Editing a nanobody against a DUF305 domain-containing protein

The surface that this nanobody covers is almost entirely helical, with lysines and acidic side chains set among nonpolar ones such as valine, methionine and proline. It belongs to a DUF305 domain-containing protein from Candidatus Saccharibacteria. All structures and outcomes described here are computed, and none has been measured in a laboratory.

Target sequence: MMDHSAMGMMDEMAGMNSALEGKTGDEFDKAFIEQMIMHHQSAIDMAVPGEKNAQHQELKDLTKAVVSAQTQEIKQMKQWQKDWVYEN

Starting nanobody: QVQLVESGGGLVQPGGRLRLSCAASGFTFSTALMQWYRQSPGTERELVAAIFSDGDVIDYGDSVKGRFTISRDNAKTTVYLEMNSLKPEDTATYYCSAISYYKRYWGRGTQVTVSS

Backbone model:
């Protein structure tokens, strides 16, 4: 049995798969982007404590890089939503 | 109780300046990632600026880059947004946000209106 945090991640993955099932074309792209933005926000929230709470400098650096990269990716995905006119 | 209280909004002419403040309490500010968002009626909230707990800036929104500066004072548990060269399109409600202990918190916002 996975621990509590791993179980939470598994629930998010199961929710993503369900939200995408049966969708193609624009319906798939819209749903995929919505789910990936949510996933990225969760990953950022998880990674933020790493600067202070991580023991090893390499992990501090990695978590900071995760926050920075995924912030930029959310910005890009939100721009795609606007460009593709998915925000009704 | 977590509180984020924005202040410094108001009515300003185009080309003007404003300084927003967000006073934070109820969480460990020194480890929190702090952000400013804004929202105009009929639009989604958009990221304006974000800053790490150590003061490194993460990003600025493309439309505000070079005009806005985010900063923080950990001793005063306050994050700031210095807004220069304000334009009518900067008119929005500005929200302070914090990520702390795996949760995201929001303030109630302060209105900025840029109009002649």
């Amino acid at each position: 049995m996975m621990d509590h945090s791993a179980m939470g991640m598994m629930d998010e993955m199961a929710g993503m798969n369900s939200a995408l099932e049966g969708k193609t074309g624009d319906e798939f792209d819209k749903a995929f982007i919505e789910q990936m933005i949510m996933h990225h926000q969760s990953a950022i929230d998880m990674a933020v404590p790493g600067e202070k709470n991580a023991q090893h400098q390499e992990l501090k650096d990695l978590t900071k890089a995760v926050v920075s990269a995924q912030t930029q990716e959310i910005k890009q995905m939100k721009q795609w939503q606007k460009d593709w006119v998915y925000e009704n | 109780q977590v509180q984020l209280v924005e202040s410094g909004g108001g009515l300003v002419q185009p080309g003007g300046r404003l300084r927003l403040s967000c006073a934070a309490s109820g969480f460990t500010f020194s480890t929190a990632l702090m952000q400013w968002y804004r929202q105009s009626p009929g639009t989604e909230r958009e990221l304006v600026a974000a800053i790490f707990s150590d003061g490194d800036v993460i990003d600025y929104g493309d439309s505000v880059k070079g005009r806005f500066t985010i900063s923080r004072d950990n001793a005063k548990t306050t994050v700031y947004l210095e807004m220069n060269s304000l334009k009518p399109e900067d008119t929005a409600t500005y929200y302070c946000s914090a990520i702390s202990y795996y949760k995201r918190y929001w303030g109630r916002g302060t209105q900025v209106t840029v109009s002649s």

Residues are numbered sequentially along each chain, with no antibody numbering scheme. The binder meets the target through its three complementarity-determining regions (CDRs) and a little of its framework. Each variant is built on, and compared with, the best design so far, called the template.

The first edit is T31Y, in CDR1, where the binder's Thr31 rests against target Lys52. Carrying T31Y, the binder is predicted to attach less firmly. The variant cannot be placed reliably on the target, so there are no new contacts to examine. The larger ring may be hard to accommodate among this template's side chains, although that need not hold in other surroundings.

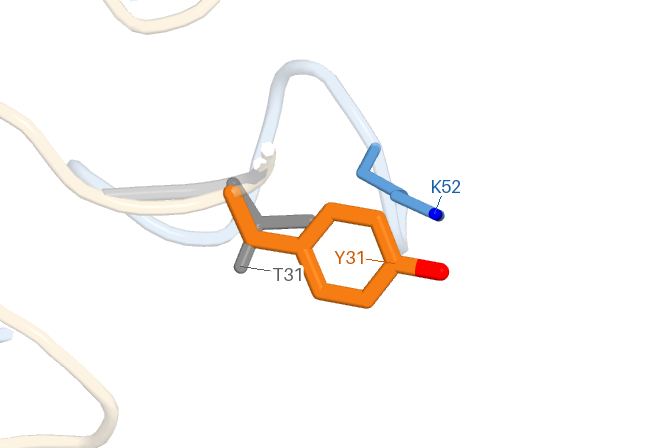
T31Y beside target Lys52, with the variant laid onto the template's pose, the old side chain in gray, the new one in orange and target residues in blue. These views use one predicted model apiece and draw its polar contacts as dashes; some don't hold up in repeat predictions, and the text doesn't count them.

Also in CDR1, L33T replaces a leucine that touches target Val48. Given L33T, the model would expect binding that is essentially unaltered. Threonine still reaches Val48. Elsewhere, binder Ile58 picks up target Val67, while binder Asp59 loses its hydrogen bond to target Gln72 and binder Tyr102 leaves target Met46. A smaller side chain seems sufficient here, and the template keeps its leucine.

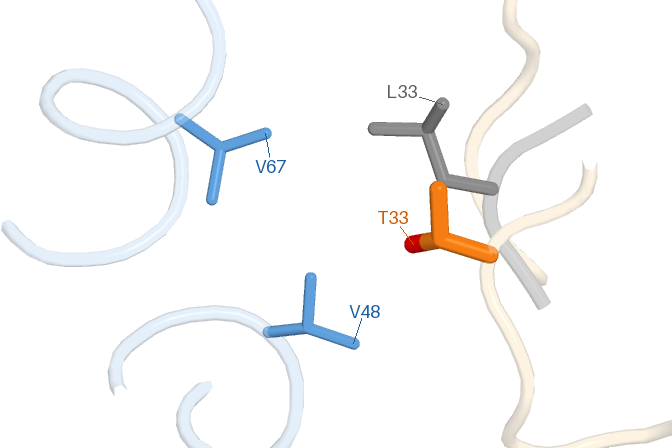
L33T with target Val48 and Val67.

D59Y changes a CDR2 aspartate that forms a hydrogen bond with target Gln72 and a salt bridge with target Lys75. The predicted interaction between the target and this variant suffers, and no dependable binding arrangement emerges. Tyrosine removes the negative charge and adds bulk, either of which could disrupt these polar contacts.

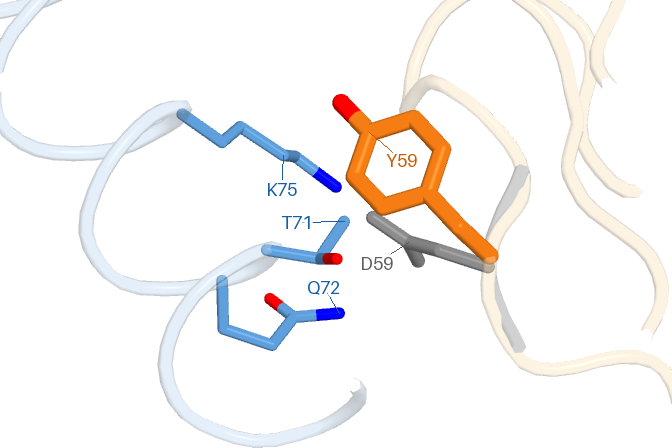
D59Y laid onto the template's pose, near target Thr71, Gln72 and Lys75.

The next variant is T31Q+S53A+I58H. In the template, Thr31 touches target Lys52, while in CDR2 Ser53 hydrogen-bonds to target Glu51 and Ile58 lies against target Thr71. With these edits, the binder is expected to hold the target less firmly, and its position becomes uncertain. Alanine cannot make the serine's side-chain hydrogen bond, and histidine puts a polar ring in place of a hydrocarbon, but the loss cannot be assigned to any one edit.

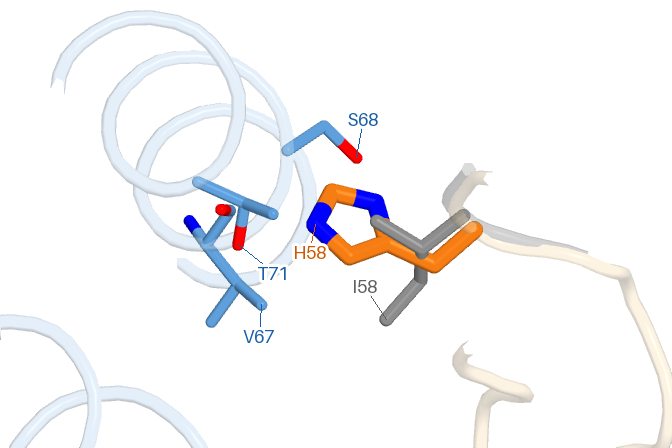
The I58H edit of T31Q+S53A+I58H, laid onto the template's pose, with target Val67, Ser68 and Thr71.

D54Y alters a CDR2 residue with mixed surroundings: Asp54 makes a salt bridge to target Lys64 but also presses against the like-charged target Glu51. Given this edit, the model would expect diminished binding. It finds no convincing placement for the variant. Any relief from repulsion is perhaps outweighed by losing the salt bridge or by having to fit a large ring.

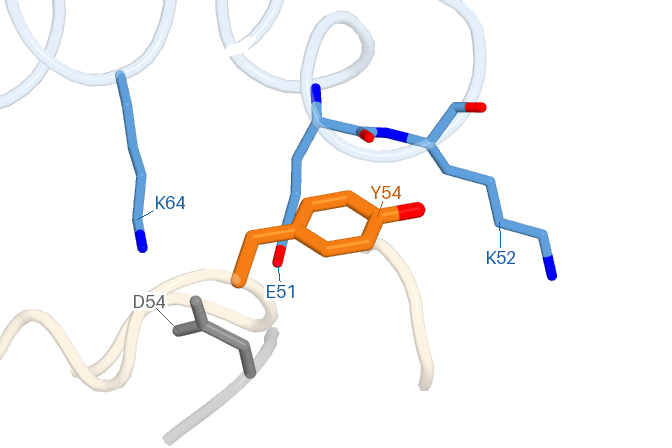
D54Y laid onto the template's pose, among target Glu51, Lys52 and Lys64.

D59S puts a small, neutral residue in place of the aspartate that engages target Gln72 and Lys75. The modelled interaction suffers, again without a trustworthy structure of the complex. Since serine is small, bulk alone cannot account for the losses at this position. The missing charge, which serine and tyrosine have in common, is the likelier cause.

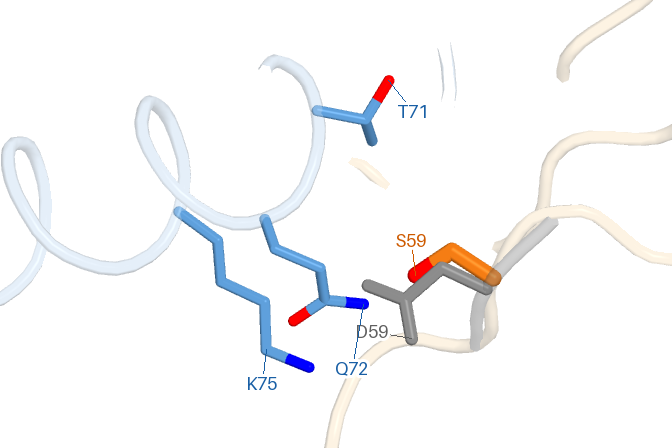
D59S laid onto the template's pose, near target Thr71, Gln72 and Lys75.

In CDR2, F52S replaces the binder's Phe52, whose ring lies across target Lys64 and Val67. Carrying F52S, the binder is predicted to attach less firmly, and the model cannot settle on where it sits. A ring can cover both a valine and the hydrocarbon stem of a lysine, and serine is probably too small to do the same.

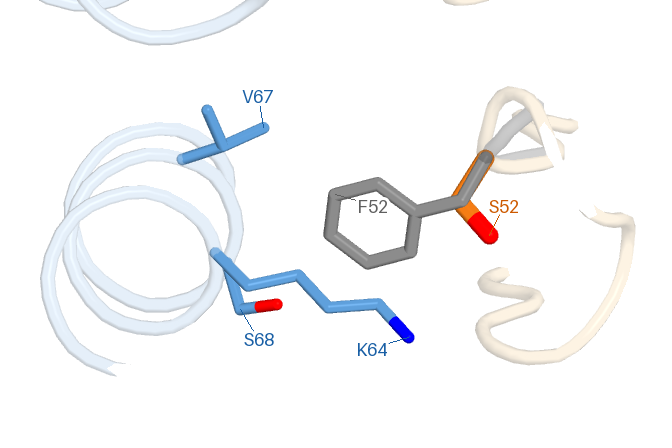
F52S laid onto the template's pose, with target Lys64, Val67 and Ser68.

I58V removes a single carbon from the CDR2 isoleucine that contacts target Thr71. Given I58V, the model would expect improved binding. Valine keeps Thr71 and also meets target Val67, while the binder's framework residue Asp62 fits more closely against its salt-bridge partner, target Lys75. The shorter side chain may let this part of the binder settle nearer the helix while preserving a nonpolar contact. This variant becomes the template.

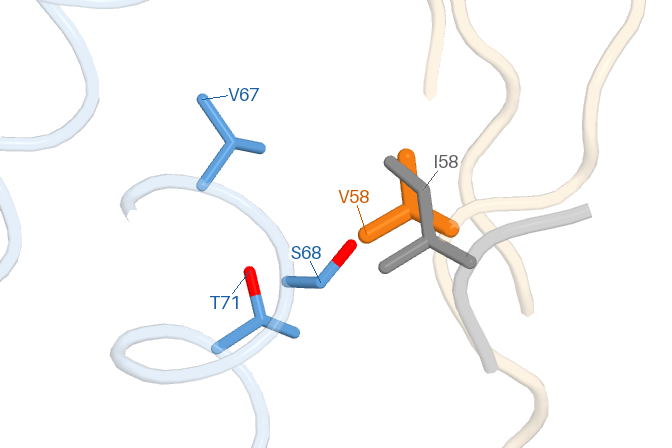
I58V with target Val67, Ser68 and Thr71.

In CDR3, I99S changes an isoleucine that leans on target Asp45 and Val48. The predicted interaction between the target and the I99S variant benefits. Serine gives up Val48 but hydrogen-bonds to Asp45, and binder Leu33 now reaches target Val67. A small hydroxyl-bearing residue is plausibly a better neighbor for a carboxylate than a bulky hydrocarbon, which offers it no polar partner. I99S joins I58V in the template.

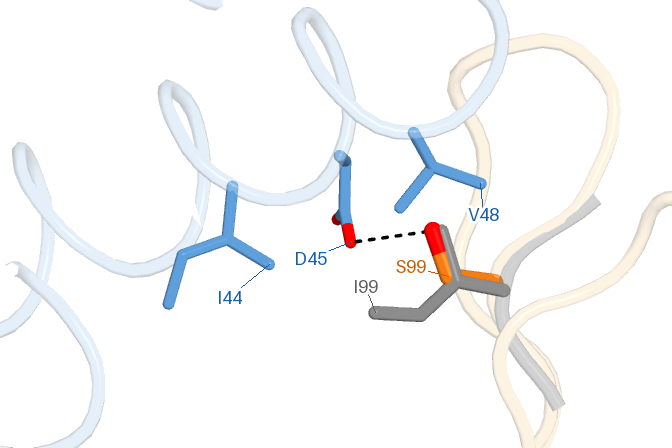
I99S with target Ile44, Asp45 and Val48.

D56L replaces another CDR2 aspartate that forms a salt bridge with target Lys64. Carrying D56L, the binder is expected to attach with about equal firmness. Leucine only grazes the lysine, so the salt bridge appears dispensable, possibly because binder Asp54 can pair with the same residue. The edit is not carried forward.

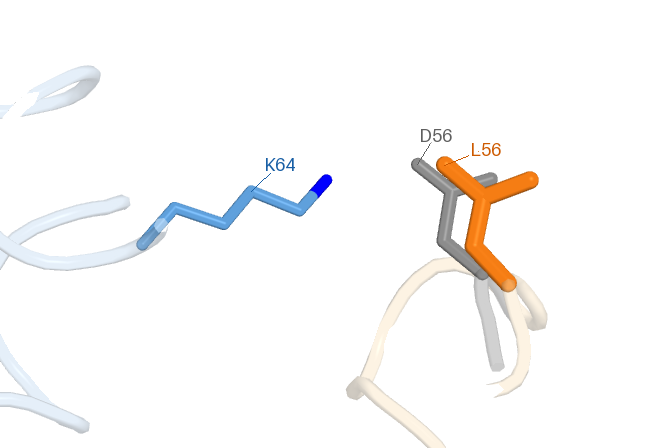
D56L beside target Lys64.

Y102M alters the CDR3 tyrosine that covers target Met46 and Pro49. Given this edit, the model would expect diminished binding. Methionine retains Met46 but loses Pro49, and a new backbone hydrogen bond between binder Ser53 and target Glu51 does not make up the difference. Aromatic rings stack well against proline, and a narrow, flexible chain is probably a poor substitute for that flat surface.

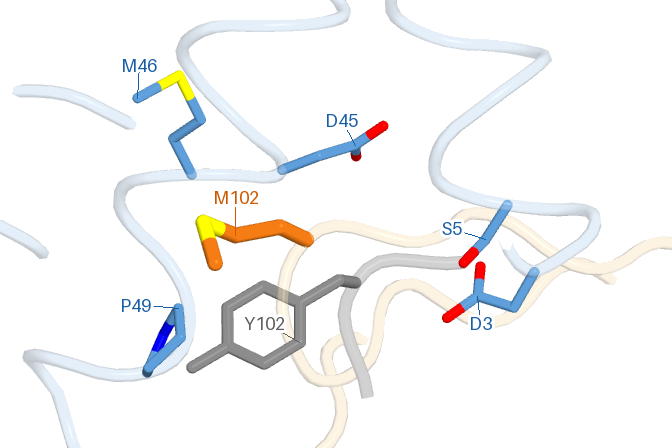
Y102M with target Asp45, Met46 and Pro49, along with Asp3 and Ser5.

D56K reverses the charge of the aspartate paired with target Lys64. In the model, the interaction is largely unaffected. The new lysine sits close to the like-charged Lys64, and binder Asp54 loses its snug contact with target Glu51. Since aspartate, leucine and lysine fare alike, position 56 seems to contribute little. The template keeps Asp56.

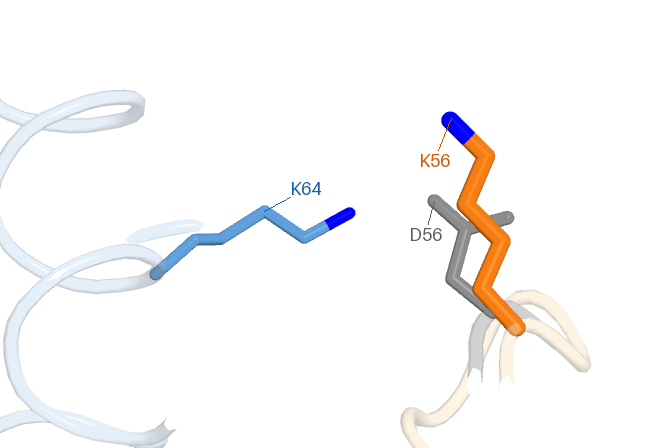
D56K beside target Lys64.

D59N exchanges the aspartate that contacts target Gln72 and Lys75 for its amide counterpart. Carrying D59N, the binder is predicted to attach far less firmly, and no reliable placement is found. Asparagine has nearly the same shape as aspartate and can still form hydrogen bonds, but it is uncharged. Together with the tyrosine and serine variants, this points to the salt bridge with Lys75 as the feature that matters.

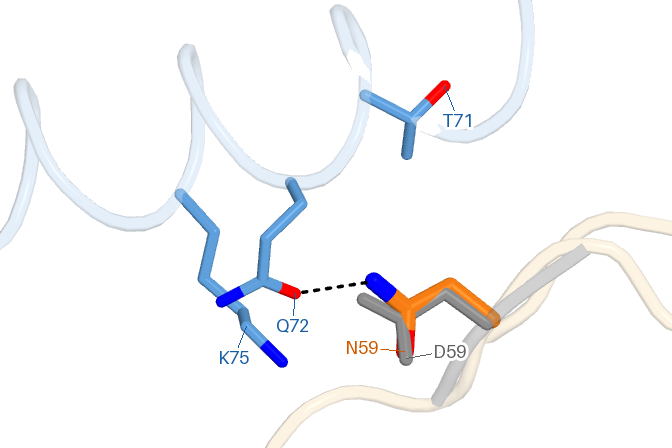
D59N near target Thr71, Gln72 and Lys75.

The next variant combines T28D+T31Y+F52H. In CDR1, Thr28 has no consistent contact with the target and Thr31 touches target Lys52; in CDR2, Phe52 covers target Lys64 and Val67. Given these edits, the model would expect improved binding. Asp28 forms a salt bridge with target Lys52, and Tyr31 lies against both that lysine and target Glu51. The binder's His52 keeps the ring contacts of phenylalanine and adds a hydrogen bond to target Ser68. Meanwhile, binder Ser53 loses its hydrogen bond to Glu51, and binder Asp54 moves clear of that like charge.

Any of these changes could contribute, and no edit can be credited separately. T31Y alone was unfavorable in the starting design, so its effect appears to depend on its companions or on the edits adopted since. All three enter the template.

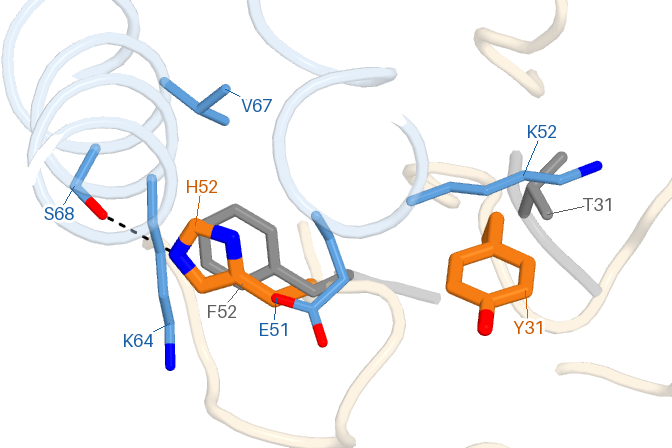
The F52H and T31Y edits with target Glu51, Lys52, Lys64, Val67 and Ser68.

Y101D changes a CDR3 tyrosine that makes no steady contact with the target. The predicted interaction benefits. Asp101 only brushes target Pro49 and Lys52, which is too little to explain the gain, although a longer-range attraction to the lysine is possible. The template takes on Y101D.

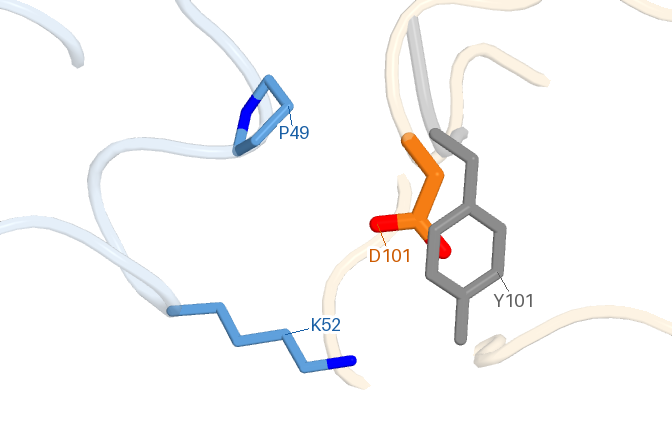
Y101D near target Pro49 and Lys52.

S99Y puts an aromatic residue in place of the CDR3 serine that hydrogen-bonds to target Asp45. Carrying S99Y, the binder is expected to attach less firmly. Tyrosine lies against Asp45 and Val48, much as isoleucine did, and the hydrogen bond disappears. Binder Val58 gains contact with target Val67 and a backbone hydrogen bond to target Gln72, which binder Asp59 also approaches more closely. However, the framework's Glu44 loses its salt bridge to target Lys78, and binder Tyr102 leaves target Met46. A large residue here probably shifts the binder as well as depriving Asp45 of a partner, so Ser99 stays.

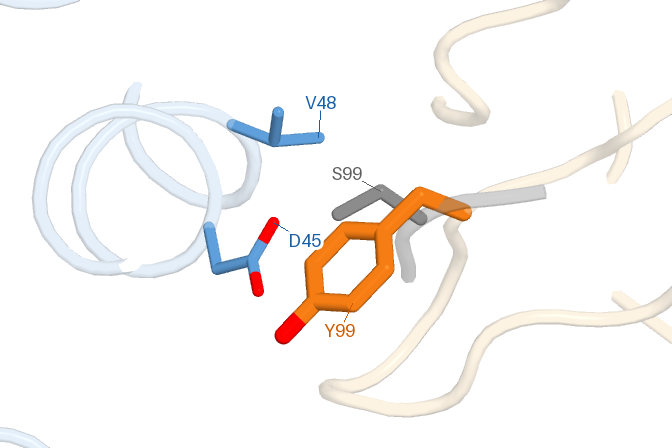
S99Y with target Asp45 and Val48.

The best design overall is therefore the template carrying T28D+T31Y+F52H+I58V+I99S+Y101D. Its predicted binding is far better than that of the starting nanobody, and its interface is modelled with confidence.

Final nanobody: QVQLVESGGGLVQPGGRLRLSCAASGFDFSYALMQWYRQSPGTERELVAAIHSDGDVVDYGDSVKGRFTISRDNAKTTVYLEMNSLKPEDTATYYCSASSDYKRYWGRGTQVTVSS

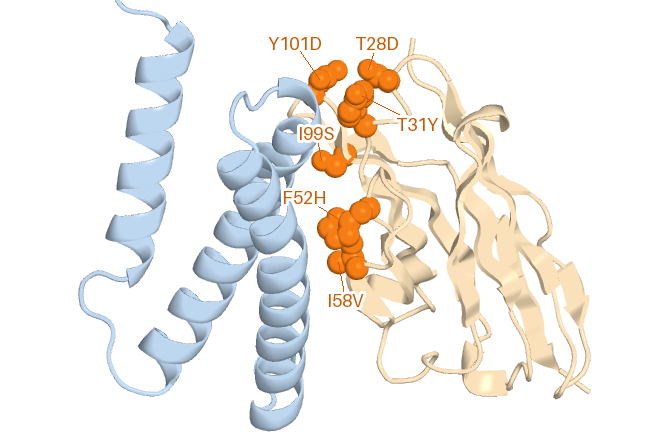
The whole final complex, with the target in pale blue, the binder in pale orange and the side chains that differ from the start as orange spheres.

The predictions favor a binder that meets this target's lysines with acidic side chains. The clearest case is Asp59, facing target Gln72 and Lys75, followed by Asp54 at target Lys64. Binder Asp28, Glu44 and Asp62 pair with target Lys52, Lys78 and Lys75, respectively, although their separate contributions are untested. Aspartate is also preferred to tyrosine at binder position 101, whereas position 56 tolerates even a reversed charge.

Among these charges, the predictions favor side chains sized to their sites: a ring at binder position 52 over target Lys64 and Val67, tyrosine at 102 over target Met46 and Pro49, and a compact valine at 58 against target Thr71. Target Asp45 is best met by a small hydrogen-bond donor at 99, alongside the salt bridge from binder Arg104. Leucine or threonine serves at 33 against target Val48, while tyrosine at 31 is supported only in combination with other edits. The changes to avoid are neutralizing Asp59, replacing Asp54 with a bulky neutral residue, giving up the rings at 52 and 102, and filling position 99 with a large side chain.